# Binder substitutions against a DUF4276 family protein

A tryptophan on a strand, beside a helix bearing both hydrophobic and polar side chains, marks this site on the target, a DUF4276 family protein. Its partner is a helical minibinder of 69 residues.

Target sequence: MGYKLLFILIEGNDDERFFKGVVESSFQERYSAIQFWKYADKNKKVRANFIKSINAMKADYICIGDIDDFPCITARKEKITDGFDKQITVDRIAIVIKEIEGWYLAGLDETASKMLGINKKIKTTDNVIKEHFNQLIPRGMPRSVFMRKILENYDVGVAEGKNKSFGYFRDKWMNDRNKARN

Starting binder: QRRRLTREEDELDDSLLDAIFMVLGIDDPEYQRRVKRVAKRHGLVEEAIEKYREDGRKGKKFLRKVAKQ

The two are predicted to dock like this:
Amino acid sequence: MGYKLLFILIEGNDDERFFKGVVESSFQERYSAIQFWKYADKNKKVRANFIKSINAMKADYICIGDIDDFPCITARKEKITDGFDKQITVDRIAIVIKEIEGWYLAGLDETASKMLGINKKIKTTDNVIKEHFNQLIPRGMPRSVFMRKILENYDVGVAEGKNKSFGYFRDKWMNDRNKARN
Amino acid sequence: QRRRLTREEDELDDSLLDAIFMVLGIDDPEYQRRVKRVAKRHGLVEEAIEKYREDGRKGKKFLRKVAKQ
């Protein structure tokens, strides 16, 4: 395998933490290096130039975006491509539904939830937004501490059952079901 | 002699070098500025990409050589 790179393009710190903690290891056999790039505070030209740079390096990328208030994934992906001056390929875009906080919560089984002070039974996180997530944070616990504790107890198999967009992401991108047993 | 870069070419060269710095773990702003200045002045940005693609170690070695010019 040549020197092969993957760039994961993310909106912010919560996304970066999630992908480093949950997703990055699934790429380590396929890529020599995995890098994260935050695009939210970049203008269209900067974003477009970064994609051109990735292509010049012969690297791969995955761009992560949430569904926002869009009615479907296709419409959201078109909006994201416009934000990169059409330099991004739509099949390299992965959509989070509804927000990354739902992907965080999806990985907690009943035992892990109780350990974190979550007494509410959560069967799906497909509709979880930031406000719902923040209400679950134990009084006095910083949000980032809560998020790190979630990742320490995270189960990918549980997550795919609780969040459909994460399940789709796992199937398409993570390739962690095809690992050799050993 | 290397011709002067357009603004668009200059910005793309900066973006390319920034991507290389990220991958190689180079985060010293003064070193980055020097590499950018020298590489663009001498037309070495494409060679930096080629060396980097061969081997990250060769990429680092090449950038150090560039910074000394």
């Amino acid at each position: 395998m040549g020197y092969k790179l993957l760039f994961i393009l993310i909106e912010g710190n919560d996304d970066e933490r999630f992908f480093k903690g949950v997703v990055e290891s699934s790429f380590q056999e396929r890529y020599s290096a995995i890098q994260f790039w935050k695009y939210a505070d970049k203008n269209k030209k900067v974003r477009a130039n970064f994609i051109k740079s990735i292509n010049a390096m012969k690297a791969d990328y995955i761009c992560i975006g949430d569904i926002d208030d869009f009615p479907c994934i296709t419409a959201r992906k078109e909006k994201i491509t416009d934000g990169f001056d059409k330099q991004i390929t739509v099949d390299r875009i992965a959509i989070v539904i509804k927000e990354i906080e739902g992907w965080y919560l999806a990985g907690l089984d009943e035992t892990a939830s109780k350990m974190l002070g979550i007494n509410k039974k959560i069967k799906t996180t497909d509709n979880v937004i930031k406000e719902h997530f923040n209400q679950l944070i134990p009084r006095g616990m910083p949000r980032s501490v809560f998020m790190r504790k979630i990742l320490e107890n995270y189960d990918v198999g549980v997550a795919e059952g609780k969040n459909k967009s994460f399940g789709y992401f796992r199937d398409k991108w993570m390739n962690d079901r095809n690992k050799a047993r050993n | 002699q290397r011709r002067r870069l357009t603004r668009e070419e200059d910005e793309l060269d900066d973006s390319l070098l920034d991507a290389i710095f990220m991958v190689l773990g180079i985060d010293d702003p003064e070193y980055q500025r020097r590499v950018k200045r020298v590489a663009k002045r001498h037309g070495l940005v494409e060679e930096a990409i080629e060396k980097y693609r061969e081997d990250g170690r060769k990429g680092k070695k090449f950038l150090r050589k560039v910074a000394k010019q």

All structures here, and all gains, losses and ties, are computational estimates rather than measurements. Each trial changes binder residues in the running best, initially the starting design.

## Trial 1: A19I, M22D, V23L

On binder helix 1, Ala19 touches target Met57, Met22 touches target Trp37 and Phe50, and Val23 meets target Tyr3, Leu5 and Phe7. What do added bulk and an acid do here?

Result: The variant ranks lower, with no reliable placement on the target. Burying aspartate against aromatic rings may be costly, but the substitutions are not separated.

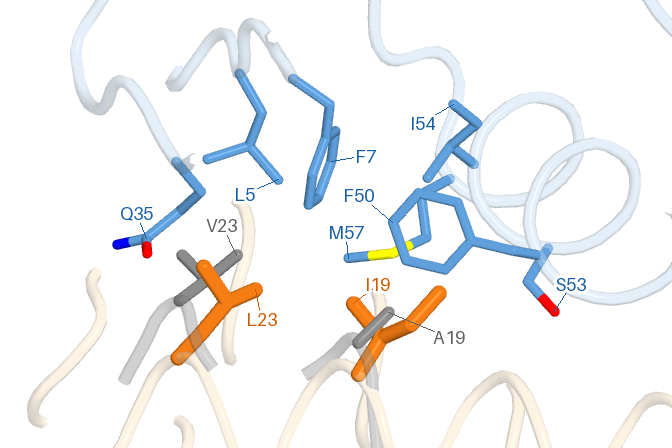
V23L and A19I near target Leu5, Phe7, Phe50 and Met57, with old side chains gray, new ones orange and target residues blue. Dashes in these pictures mark polar contacts in a single prediction; the discussion ignores those that don't recur across predictions.

## Trial 2: L12A, L16F

Leu12 rests against target Asn49 and Lys52, while Leu16 touches target Ser53 and hydrogen-bonds to it through the backbone. What if one leucine shrinks and the other becomes aromatic?

Result: The design is predicted to bind more weakly. Its pose is uncertain, so contacts cannot explain the loss.

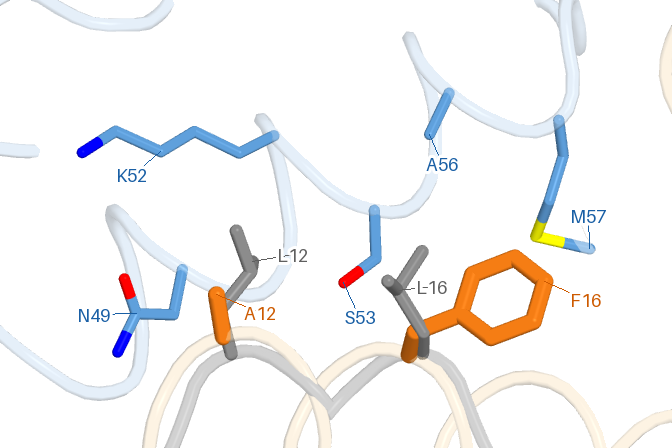
L16F and L12A near target Asn49, Lys52 and Ser53.

## Trial 3: L16S, V23I

Leu16 lies against target Ser53, and Val23 against target Tyr3, Leu5 and Phe7. How do a small polar serine and a larger isoleucine fare?

Result: A weaker binder is expected. No dependable pose emerges, leaving lost packing at 16 and crowding at 23 both possible.

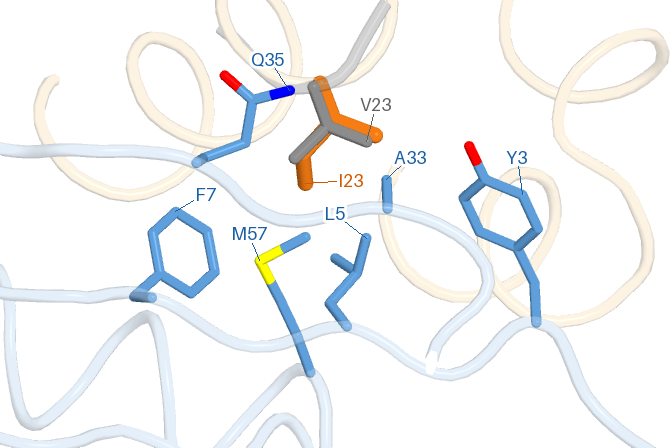
V23I near target Tyr3, Leu5 and Phe7.

## Trial 4: V23L

What does leucine alone do where Val23 meets target Tyr3, Leu5 and Phe7?

Result: It ranks lower, and its placement is unresolved. Since both side chains are hydrophobic, size or branching probably matters here.

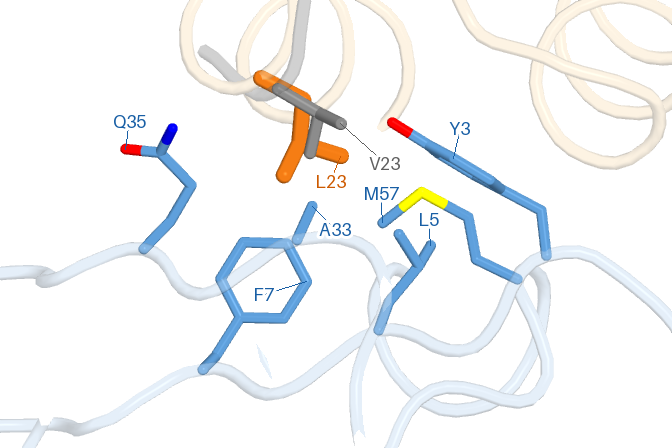
V23L near target Tyr3, Leu5 and Phe7.

## Trial 5: E11D, V23L

Glu11 forms a salt bridge with target Lys45. What happens when a shorter acid accompanies the replacement of Val23, beside target Tyr3, Leu5 and Phe7?

Result: Predicted binding is weaker, again without a trustworthy pose. V23L, unfavorable alone, could account for this.

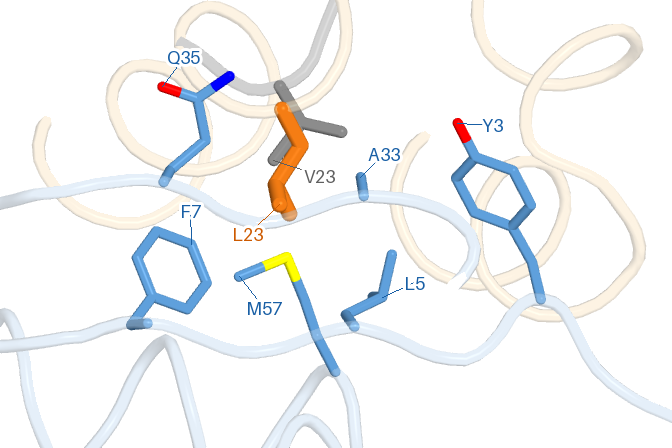
V23L beside target Leu5, Phe7 and Gln35.

## Trial 6: A19V

Ala19 offers only a methyl group to target Met57. How does branched valine compare?

Result: The modelled interface improves, and A19V enters the running best. Val19 reaches target Phe7, Phe50 and Ile54 as well as Met57, apparently filling hydrophobic space between strand and helix. Binder Ile20 also gains contact with target Met57, while Val23 loses target Tyr3.

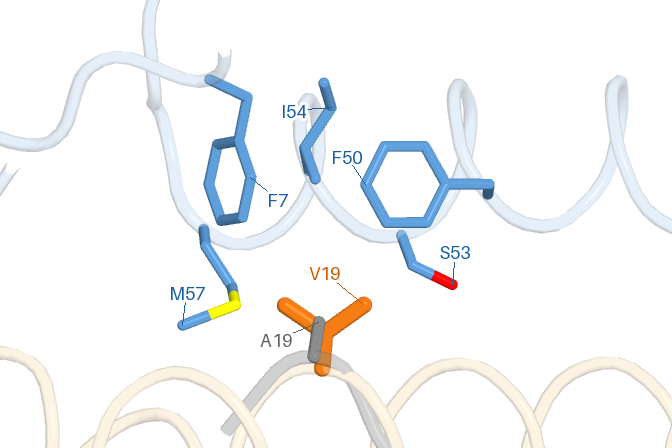
A19V among target Phe7, Phe50, Ile54 and Met57.

## Trial 7: L16I, Y52V

Leu16 contacts target Ser53, and Tyr52, on binder helix 3, lies against target Tyr3, Leu5 and Met57. What follows from reshaping the leucine and trading the ring for valine?

Result: The design is predicted to bind far more tightly, and both substitutions are kept. Ile16 preserves the Ser53 contacts, while Val52 retains only target Met57. Binder Ile49 gains target Ala56, and Met22 loses target Trp37. Removing the ring may let helix 3 settle better, though neither substitution is tested alone.

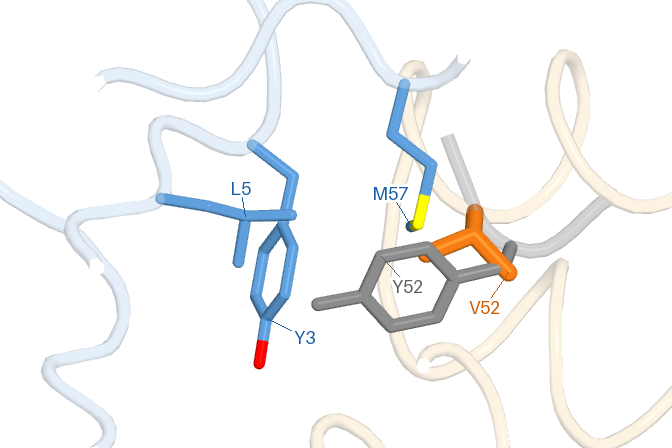
Y52V near target Tyr3, Leu5 and Met57.

## Trial 8: V23Q

In the running best, Val23 touches target Tyr3, Leu5 and Phe7. How does this patch receive a longer, polar side chain?

Result: The variant ranks far lower. Gln23 loses target Phe7, and binder Val19 trades target Ile54 and Met57 for Ser53. The amide probably suits this hydrophobic surface poorly and disturbs nearby packing.

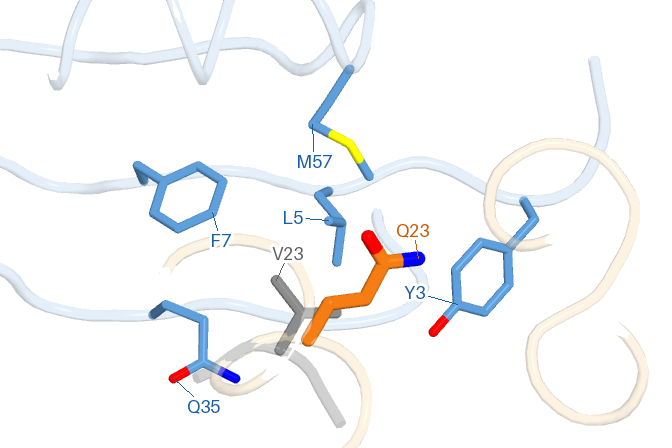
V23Q near target Tyr3, Leu5 and Phe7.

## Trial 9: S15Q

Ser15 sits against target Asn49, hydrogen-bonding to its backbone and to target Ser53. What does a hydrogen-bonding group with longer reach do?

Result: A much weaker binder is expected, and no credible pose is found. Glutamine likely cannot reproduce serine's close-range bonds.

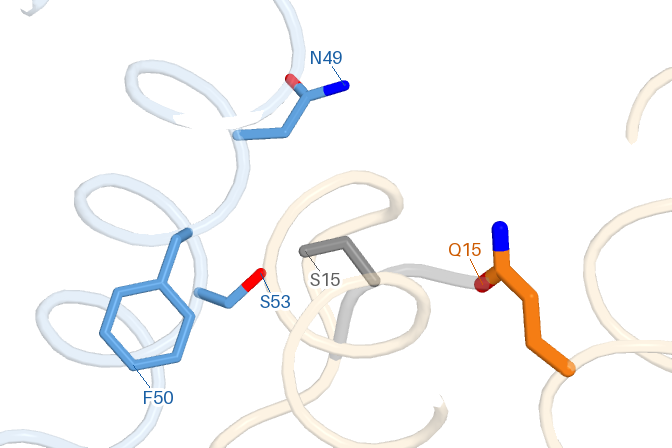
S15Q laid onto the earlier design's pose, near target Asn49, Phe50 and Ser53.

## Trial 10: E54Q, D55G, G56P

Glu54, Asp55 and Gly56 span the turn from binder helix 3 into helix 4. All graze target Tyr3, and Glu54 also grazes target Gly2. What comes of removing the acids and adding proline?

Result: The design ranks higher and becomes the running best. Pro56 rests against target Tyr3, while Gln54 and Gly55 remain peripheral. Binder Met22 regains target Trp37, and Val19 loses target Ile54. Proline against an aromatic ring may help, as may a reshaped turn, but the gain belongs to the group.

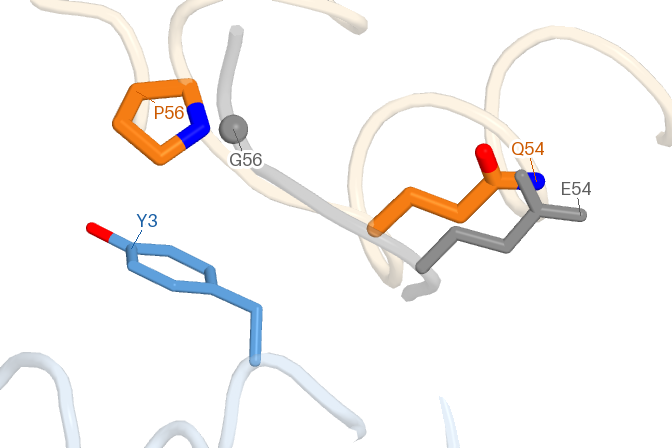
G56P and E54Q near target Tyr3.

## Trial 11: S15A

Ser15 hydrogen-bonds to target Ser53 and the Asn49 backbone. What if it stays small but sheds its hydroxyl?

Result: The variant is predicted to bind far more weakly and cannot be placed reliably. Alanine adds no bulk, which suggests that the hydroxyl itself matters.

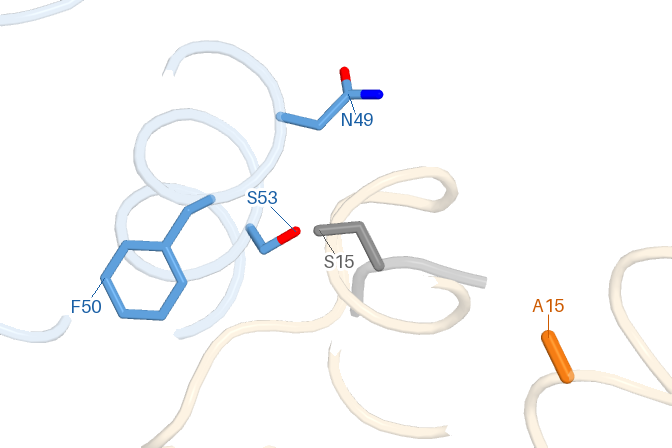
S15A laid onto the earlier design's pose, near target Asn49, Phe50 and Ser53.

## Trial 12: S15Y, G55F, P56M

Ser15 bonds to target Asn49 and Ser53, while Gly55 brushes target Tyr3 and Pro56 lies against it. How do larger side chains fare at all three?

Result: The design ranks far lower, with no settled pose. Tyrosine's distant hydroxyl probably cannot replace serine's, though the altered turn may contribute.

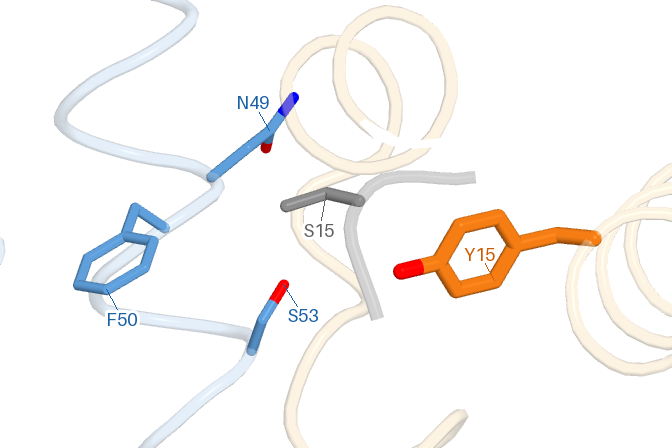
S15Y laid onto the earlier design's pose, near target Asn49, Phe50 and Ser53.

## Trial 13: L12D, I49A, R53G

Leu12 touches target Lys52, and Ile49 touches target Ala56 and Met57. Arg53 hydrogen-bonds to the backbones of target Tyr3 and Met57 and lies against Met57 and the like-charged Lys58. What is the effect of smaller side chains and a more negative charge?

Result: The modelled interface deteriorates. Ala49 keeps its partners, but Asp12 and Gly53 hardly reach the target, and binder Ser15 and Ile16 lose their hydrogen bonds to it. These losses seem to outweigh gains that include a salt bridge from binder Glu50 to target Lys58.

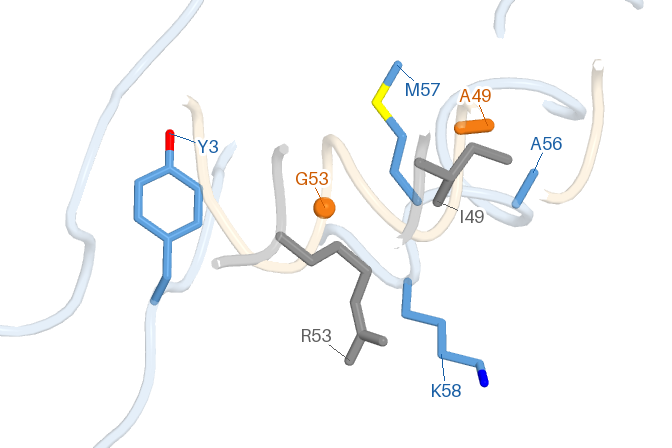
R53G and I49A near target Tyr3, Ala56, Met57 and Lys58.

## Trial 14: E11D, M22Q, E47K

Glu11 pairs with target Lys45, Met22 lies against target Gln35, Trp37 and Phe50, and Glu47 has no lasting target contact. What do a shorter acid, an amide and a charge reversal bring?

Result: Predicted binding is about the same, and the running best stays. Asp11 keeps the salt bridge, and Lys47 still lacks a partner. Gln22 hydrogen-bonds to target Gln35 and the Phe36 backbone, perhaps offsetting lost packing.

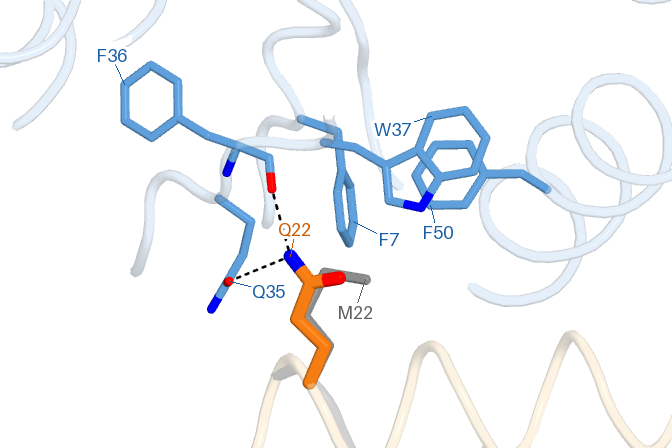
M22Q near target Gln35, Phe36, Trp37 and Phe50.

## Trial 15: L12H

Leu12 leans on target Lys52. How does a polar ring compare?

Result: The variant ranks lower. His12 still touches target Lys52, binder Val19 gains target Ile54, and Ile49 loses target Ala56. These shifts offer no clear explanation, though leucine may better suit lysine's hydrocarbon stem.

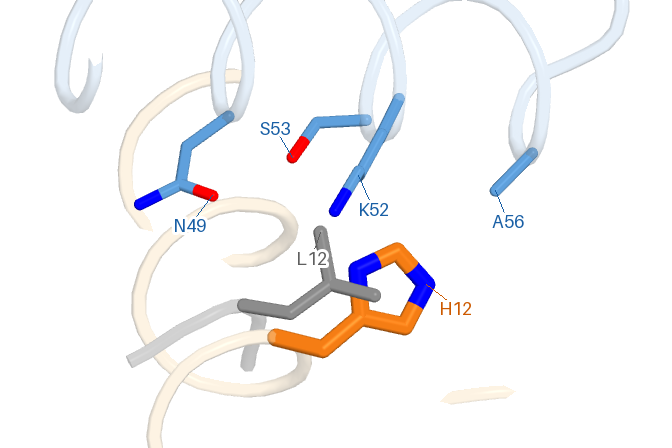
L12H near target Asn49, Lys52 and Ala56.

## Trial 16: I20K

Ile20 contacts target Met57. What happens with a flexible, charged side chain there?

Result: Much weaker binding is predicted, with no dependable pose. Lysine probably brings charge to a spot better served by hydrophobic packing.

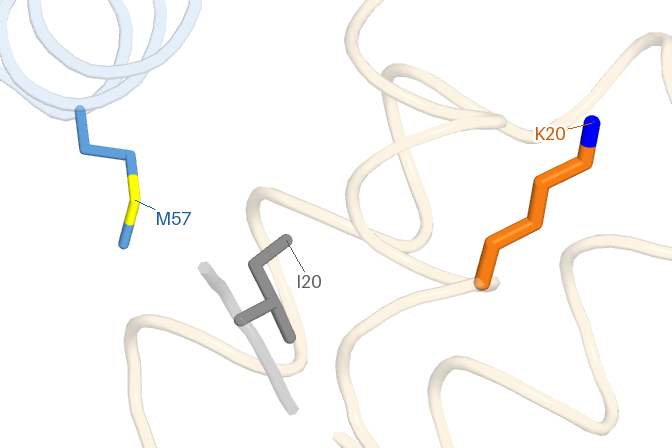
I20K laid onto the earlier design's pose, near target Met57.

## The final design

The overall best comes from trial 10 and carries L16I, A19V, Y52V, E54Q, D55G and G56P. It ranks far higher than the start, and its interface is modelled with confidence.

Final binder: QRRRLTREEDELDDSILDVIFMVLGIDDPEYQRRVKRVAKRHGLVEEAIEKVRQGPRKGKKFLRKVAKQ

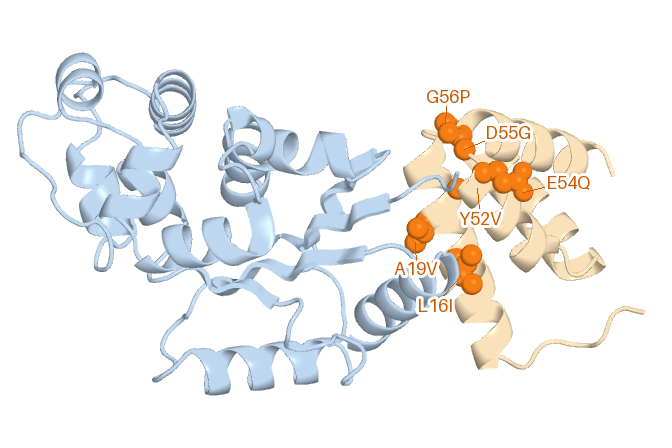
The whole final complex, with the target pale blue, the binder pale orange and side chains that differ from the start as orange spheres.

## What this target wants from a binder

On binder helix 1, the predictions favor serine at 15, bonding to target Asn49 and Ser53, followed by compact hydrophobic residues. Val19, Ile20 and Val23 together cover target Leu5, Phe7, Phe50 and Met57. Leucine at 12 suits target Lys52, and an acid at 11 pairs with target Lys45. Position 22 appears to accept either methionine packing or glutamine hydrogen bonds.

Further along the binder, the favored design sets Ile49 and Arg53 against target Met57, and Pro56 against target Tyr3. Ile16 with Val52, and the Gln54–Gly55–Pro56 turn, are supported only as groups.

The predictions disfavor replacing Ser15, putting leucine or glutamine at 23, lysine at 20 or histidine at 12, and trimming positions 12, 49 and 53 together.